Q: The target is a DUF5329 family protein from Adhaeribacter, with this sequence: MKKLLIFIILVSGTYQAALAQHASDQEKTEVSQSVNMTEEEKVNHLINYLRHLSGSVFIRNGNEYSPDKAADHLLSKWNKHKKKVKTAHGFVDRLATFSKTDEPYQIRLKDGSTIKCGDFLNQELKRIELQSSFLE

The starting design is a 76-residue minibinder: NDDDEDIDYDNMTPQQKRKFDLSNLVLNIKFDISLLEEAPASDPAKKARALKQLRKDLKAAQDEIEEIKAAEAAEQ

A model of the two together, with the target as the first chain:
């Protein structure tokens, strides 16, 4: 039962170790939060997750805007509607997915790829809920 | 729903869903107005037309919300 992964890390190890450490720290923090997360805590996590998308831009009706503005907008919608939407899945589906013109909200990530905001948030929501279920 | 009723979206009637969707649209239009007002205008006349249309759309959405509220009150 060898630690083969440790040896492979040696050559690209500083870069791969930094990436693995960063991903591990994010995942560890997420798992700790999700163990006892209420639906409101899940929504606040998702909004904060968007807020910290450095190098990304949000796209609406051909206009680009910052992750901070996107996060503030979604927080405002959550605070307005949380009594009727209640769940993190409802937040993503009802508040974070569609514009007034049926165009989905979109994100251009720092790598240049584009993803629908709803799909991006669903991936993160599934991740935190799966990790909560795994630990329970 | 001014009554602060705690209804899940999935349990709403079509009219309640429409009112919710219009409330969401109002927030989106207000956001779009805010973005457009803050953006530098390479074409000020185009910006002015876009703002006028957004404000028209905002009023139309708000008016439909009030119509739905009135219809709901009449059913109660």
């Amino acid at each position: 039962m060898k630690k083969l992964l440790i040896f492979i890390i040696l050559v690209s190890g500083t870069y791969q170790a930094a990436l693995a450490q960063h991903a591990s720290d994010q995942e560890k923090t997420e798992v700790s939060q999700s163990v006892n997360m209420t639906e409101e805590e899940k929504v606040n996590h998702l909004i904060n997750y968007l807020r910290h998308l450095s190098g990304s831009v949000f796209i609406r009706n051909g206009n680009e805007y910052s992750p901070d503005k996107a996060a503030d907008h979604l927080l405002s919608k959550w605070n307005k509607h949380k009594k009727k939407v209640k769940t993190a899945h409802g937040f993503v589906d009802r508040l974070a997915t569609f514009s007034k013109t049926d165009e989905p909200y979109q994100i251009r990530l720092k790598d240049g790829s584009t993803i629908k905001c709803g799909d991006f948030l669903n991936q993160e929501l599934k991740r935190i809920e799966l990790q909560s279920s795994f630990l329970e | 729903n001014d009554d602060d009723e705690d209804i899940d979206y999935d349990n709403m009637t079509p009219q309640q869903k429409r009112k919710f969707d219009l409330s969401n649209l109002v927030l989106n239009i207000k956001f779009d107005i805010s973005l457009l007002e803050e953006a530098p205008a390479s074409d000020p006349a185009k910006k002015a037309r876009a703002l006028k249309q957004l404000r028209k759309d905002l009023k139309a959405a708000q008016d439909e919300i009030e119509e739905i509220k009135a219809a709901e009150a009449a059913e109660q």

How does it sit on the target?

A: The binder's first helix lies across a lysine-rich surface. Binder F20 rests against target H81, K84, V85, R94 and L95, and binder F31 against target Y65, K69 and H73. The acidic loop preceding that helix runs past target K84, K86 and R94. All structures and binding effects here are computed, not measured.

Q: The first mutant changes the binder from I to T at position 7, L to I at position 27 and N to R at position 28. What happens?

A: Binder I7 grazes the target, L27 lies against target K77 and K80, and N28 hydrogen-bonds to target H73, K77 and Y105. The predicted effect is strongly negative, and no reliable pose emerges. Arginine may be repelled by target K77, though its effect is not isolated.

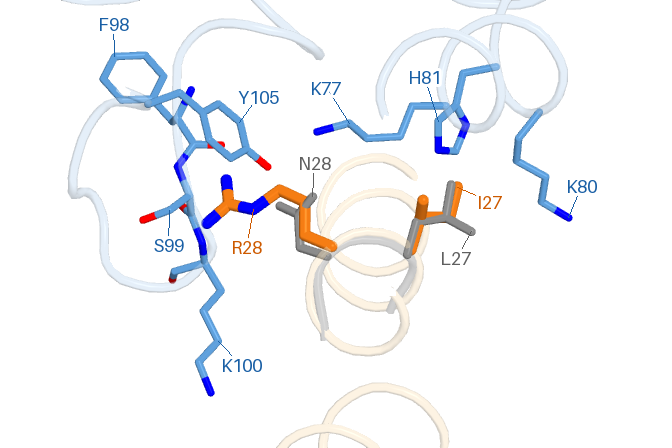
N to R at position 28 and L to I at position 27 are overlaid on the earlier pose, with old side chains gray, new ones orange, and target residues including K77, K80 and Y105 blue. Only one of the repeated predictions is pictured each time, with dashes for its possible hydrogen bonds; a bond that most other predictions lack is treated as absent in the text.

Q: What about E to V at position 5 with M to L at position 12?

A: Binder E5 brushes target K84, and M12 rests on it. Predicted affinity is higher, so this becomes the parent sequence, the base for further replacements. Binder V5 skims target K83 and K84, L12 keeps the packing, and a few contacts elsewhere disappear. The contacts do not explain the gain.

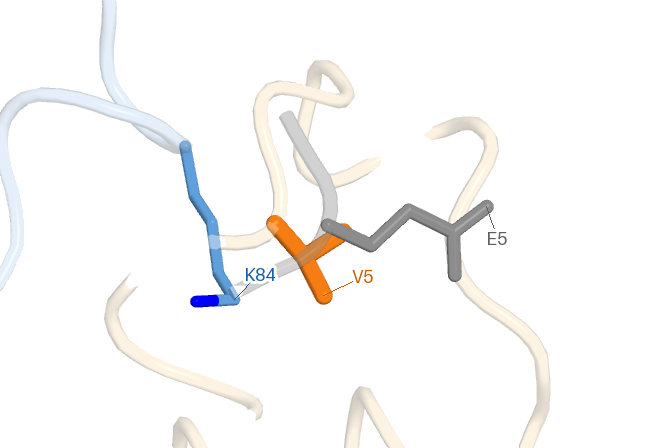
E to V at position 5 is shown beside target K84.

Q: And D to T at position 21 with N to D at position 28?

A: Binder D21 has no stable contact, while N28 still bonds to target H73, K77 and Y105. The pair is computed to be favorable and joins the parent sequence. Binder D28 keeps the bonds to target H73 and Y105, touches R60 and F98, and forms a salt bridge with K77. As binder T21 has no partner either, the negative charge at 28 is the likelier cause.

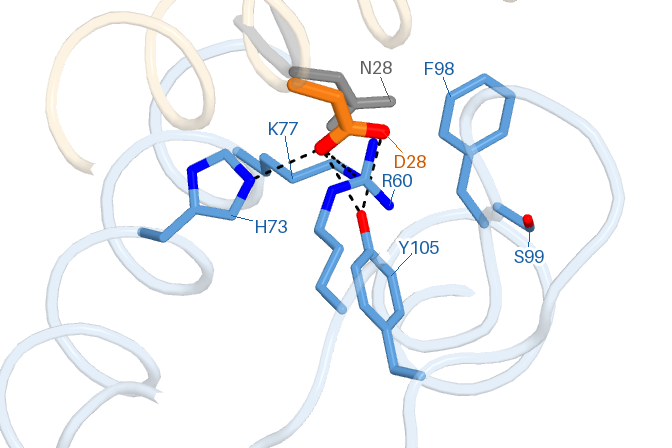
N to D at position 28 appears among target R60, H73, K77, F98 and Y105.

Q: How do D to E at position 2 and Y to F at position 9 fare?

A: Binder D2 and Y9 both make backbone hydrogen bonds with target K84, and Y9 leans on target R94. This mutant is predicted to bind more weakly. Binder F9 touches target V85 and R94, but both bonds vanish, along with salt bridges to target K80 and K83, suggesting that the loop settles differently.

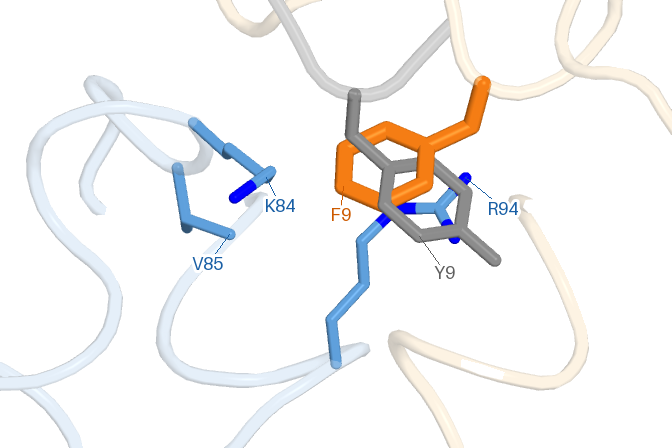
Y to F at position 9 is shown with target K84, V85 and R94.

Q: What follows from N to D at position 11, D to N at position 28 and E to M at position 72?

A: Of these, only binder D28 has steady contacts, including its salt bridge to target K77. The predicted effect is negative. Binder N28 offers hydrogen bonds without the bridge, and the other two remain unengaged, which again points to the charge at 28.

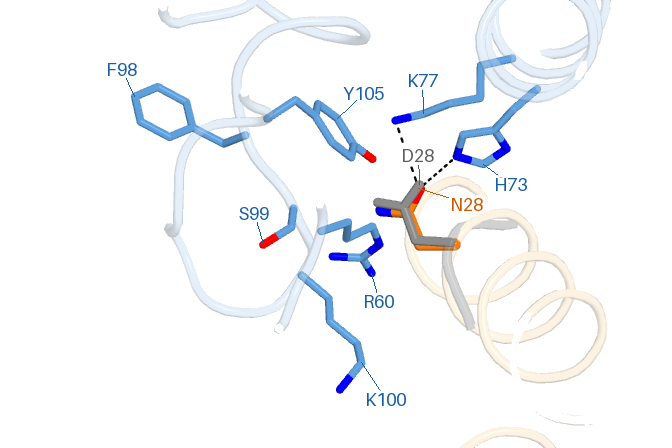
D to N at position 28 appears near target H73, K77 and Y105.

Q: What about N to R at position 24 with L to A at position 36?

A: Binder N24 hydrogen-bonds to the backbone of target R94, and L36 has no regular partner. The pair is predicted to be harmless but no improvement, so the parent sequence stays. Binder R24 retains the bond, perhaps explaining the tolerance, and touches target L95. Binder A36 just grazes target N63.

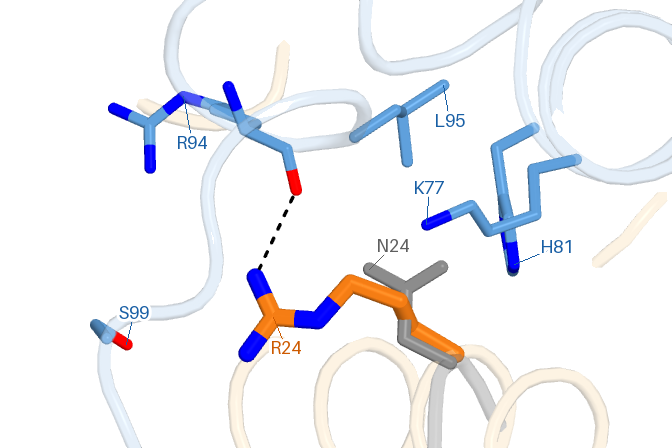
N to R at position 24 is shown with target H81, R94 and L95.

Q: And D to G at position 28 with D to W at position 32?

A: Binder D28 pairs with target K77, and D32 with target R60 and K100. Predicted affinity is far lower, and the binder cannot be placed with confidence. Losing both acids probably matters, though glycine may also loosen the helix and tryptophan may crowd the site.

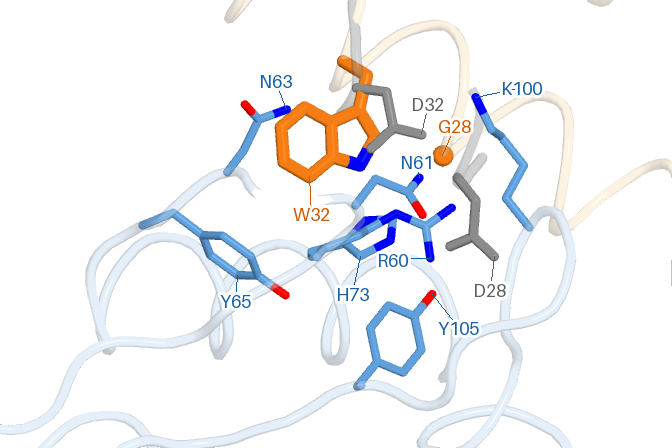
D to G at position 28 and D to W at position 32 are overlaid on the earlier pose near target R60, H73 and K100.

Q: How about V to S at position 5, D to V at position 8 and I to V at position 29?

A: Binder V5 skims target K83 and K84, D8 touches target K86, and I29 touches target K100. The combination is computed to be unfavorable. Both new valines keep the packing, and binder S5 grazes target K86. Binder D57 gains a salt bridge to target K100, but the loop loses links to target K80 and K84, which may outweigh it.

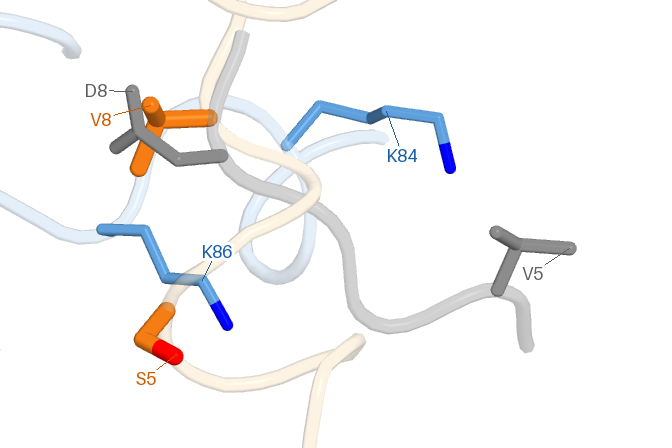
V to S at position 5 and D to V at position 8 appear beside target K84 and K86.

Q: What do D to E at position 4 and I to S at position 7 do?

A: Binder D4 forms a salt bridge with target K83, and I7 lightly touches target K83, K84 and K86. The replacements are predicted to be harmful. Neither new residue holds a contact, and binder D2 and D3 lose theirs, so preserving charge alone seems insufficient to seat the loop.

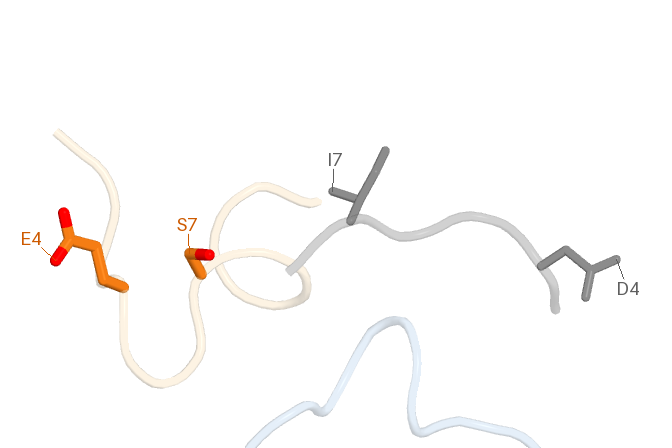
D to E at position 4 and I to S at position 7 are shown with the old binder overlaid on the new pose.

Q: What about L to Y at position 12, N to S at position 24 and E to A at position 38?

A: Binder L12 rests on target K84, N24 bonds to target R94, and E38 pairs with target K69. This mutant is predicted to bind much more weakly. Binder Y12 keeps the packing and S24 bonds to target K77 instead, while salt bridges to target K69 and K83 disappear. Those losses plausibly contribute, but no single replacement can be blamed.

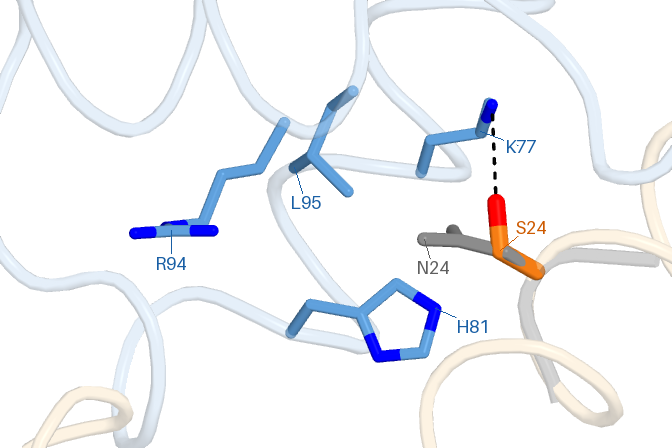
N to S at position 24 appears among target K77, H81, R94 and L95.

Q: And D to L at position 6 with L to R at position 35?

A: Binder D6 makes a salt bridge with target K86, and L35 sits against target Y65. The result is computed to be very unfavorable. Binder L6 touches K86 without pairing charges, and R35 lies against target K69. Trading an attraction for a repulsion is the likely cost.

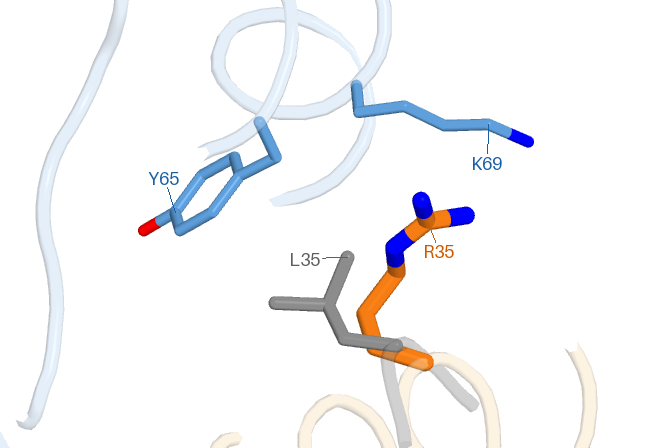
L to R at position 35 is shown with target Y65 and K69.

Q: How does N to S at position 24 fare alongside D to A at position 28?

A: Binder N24 holds the backbone of target R94, and D28 bonds to target H73, K77 and Y105. Predicted affinity is much lower. The pose shifts, with binder S24 against target H81 and A28 scarcely reaching target R60 and H73. Dismantling the polar network at 28 probably removes an anchor.

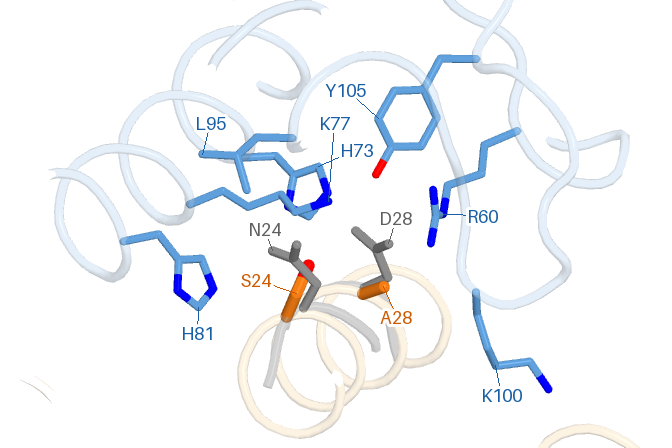
N to S at position 24 and D to A at position 28 appear near target H73, K77, H81 and Y105.

Q: What about Y to Q at position 9 with D to Q at position 28?

A: Binder Y9 engages target K84 and R94, and D28 holds that same network. The predicted effect is strongly negative, with no dependable pose. Glutamine is neutral and longer than aspartate, so it may suit position 28 poorly, although losing the tyrosine could also contribute.

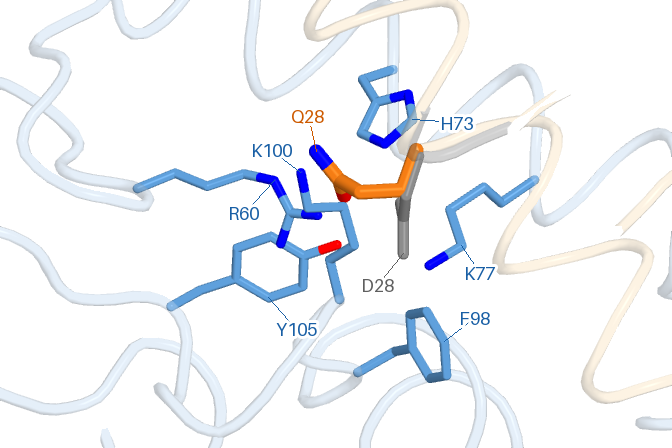
D to Q at position 28 is overlaid on the earlier pose near target H73, K77 and Y105.

Q: And Y to D at position 9 with D to Y at position 10?

A: Binder Y9 bonds to the backbone of target K84 and leans on target R94, which also pairs with binder D10. The swap is predicted to be harmful. Neither new residue finds a steady partner, though binder I7 takes over the backbone bond. The placement of ring and charge appears to matter, since composition is unchanged.

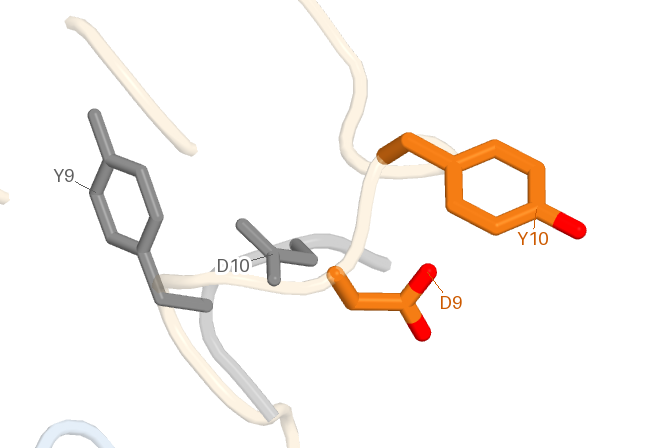
Y to D at position 9 and D to Y at position 10 are shown with the old binder overlaid on the new pose.

Q: What comes of N to D at position 11, N to V at position 24 and K to R at position 52?

A: Only binder N24 has a steady contact, with the backbone of target R94. This mutant is predicted to bind more tightly and becomes the parent sequence. Binder V24 nestles against target H81 and L95, while binder S23 gains a hydrogen bond to H81 and I7 a backbone bond to target K83. Compact nonpolar packing is a plausible reason, although the other replacements may contribute.

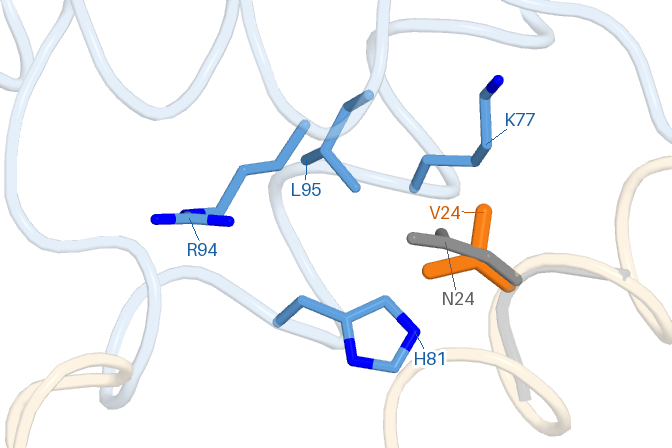
N to V at position 24 is shown among target K77, H81, R94 and L95.

Q: How about L to T at position 27 with E to W at position 38?

A: Binder L27 spans target K77 and K80, and E38 pairs with target K69. Predicted affinity is lower. Binder T27 reaches only K77, W38 finds no stable partner, and S23 loses its bond. Reduced packing and the missing salt bridge may both count.

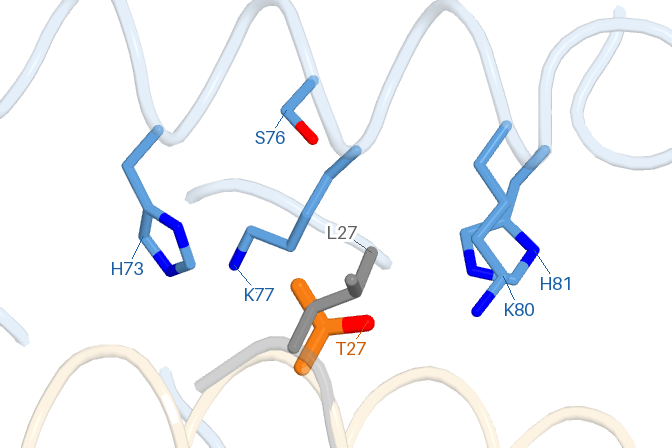
L to T at position 27 appears beside target K77, K80 and H81.

Q: And V to F at position 24 with L to I at position 27?

A: Binder V24 sits against target H81 and L95, and L27 against target K77 and K80. The pair is computed to be highly unfavorable. Binder I27 keeps both partners, but F24 moves to target K77, S99 and K100. The rigid ring may not fit where valine or flexible arginine does. However, isoleucine at 27 appears only in mutants predicted to bind far more weakly, so it is also suspect.

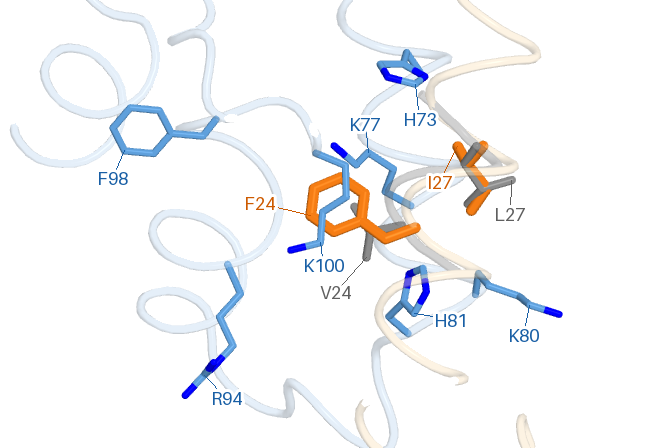
V to F at position 24 and L to I at position 27 are shown with target K77, K80, H81 and K100.

Q: Which design comes out best overall?

A: It carries E to V at position 5, N to D at position 11, M to L at position 12, D to T at position 21, N to V at position 24, N to D at position 28 and K to R at position 52. Its predicted affinity is far higher than the starting design's, and its interface is modelled confidently.

Its sequence is: NDDDVDIDYDDLTPQQKRKFTLSVLVLDIKFDISLLEEAPASDPAKKARALRQLRKDLKAAQDEIEEIKAAEAAEQ

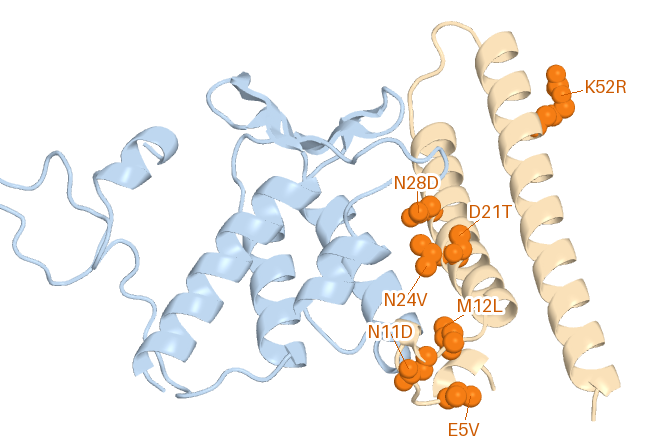
The final complex shows the target in pale blue and the binder in pale orange, with side chains that differ from the start as orange spheres.

Q: What does this target want from a binder?

A: The predictions favor well-placed acids facing its basic residues. The best-supported is binder D28, which meets target H73, K77 and Y105. Binder D32 and E38 pair with target R60 and K69, and binder D3, D6 and D10 with target K80, K86 and R94.

They also favor nonpolar packing along the binder's first helix, with aromatic F20 and F31, compact V24, and leucines at 27 and 35. In the loop, binder I7 and Y9 bond to the backbone of target K83 and K84.

Because the replacements come in groups, the cautions are inferences: avoid removing the interface acids, placing positive charge beside target K69 or at binder position 28, putting a bulky ring or serine at 24, using beta-branched residues at 27, or disturbing the loop around binder Y9.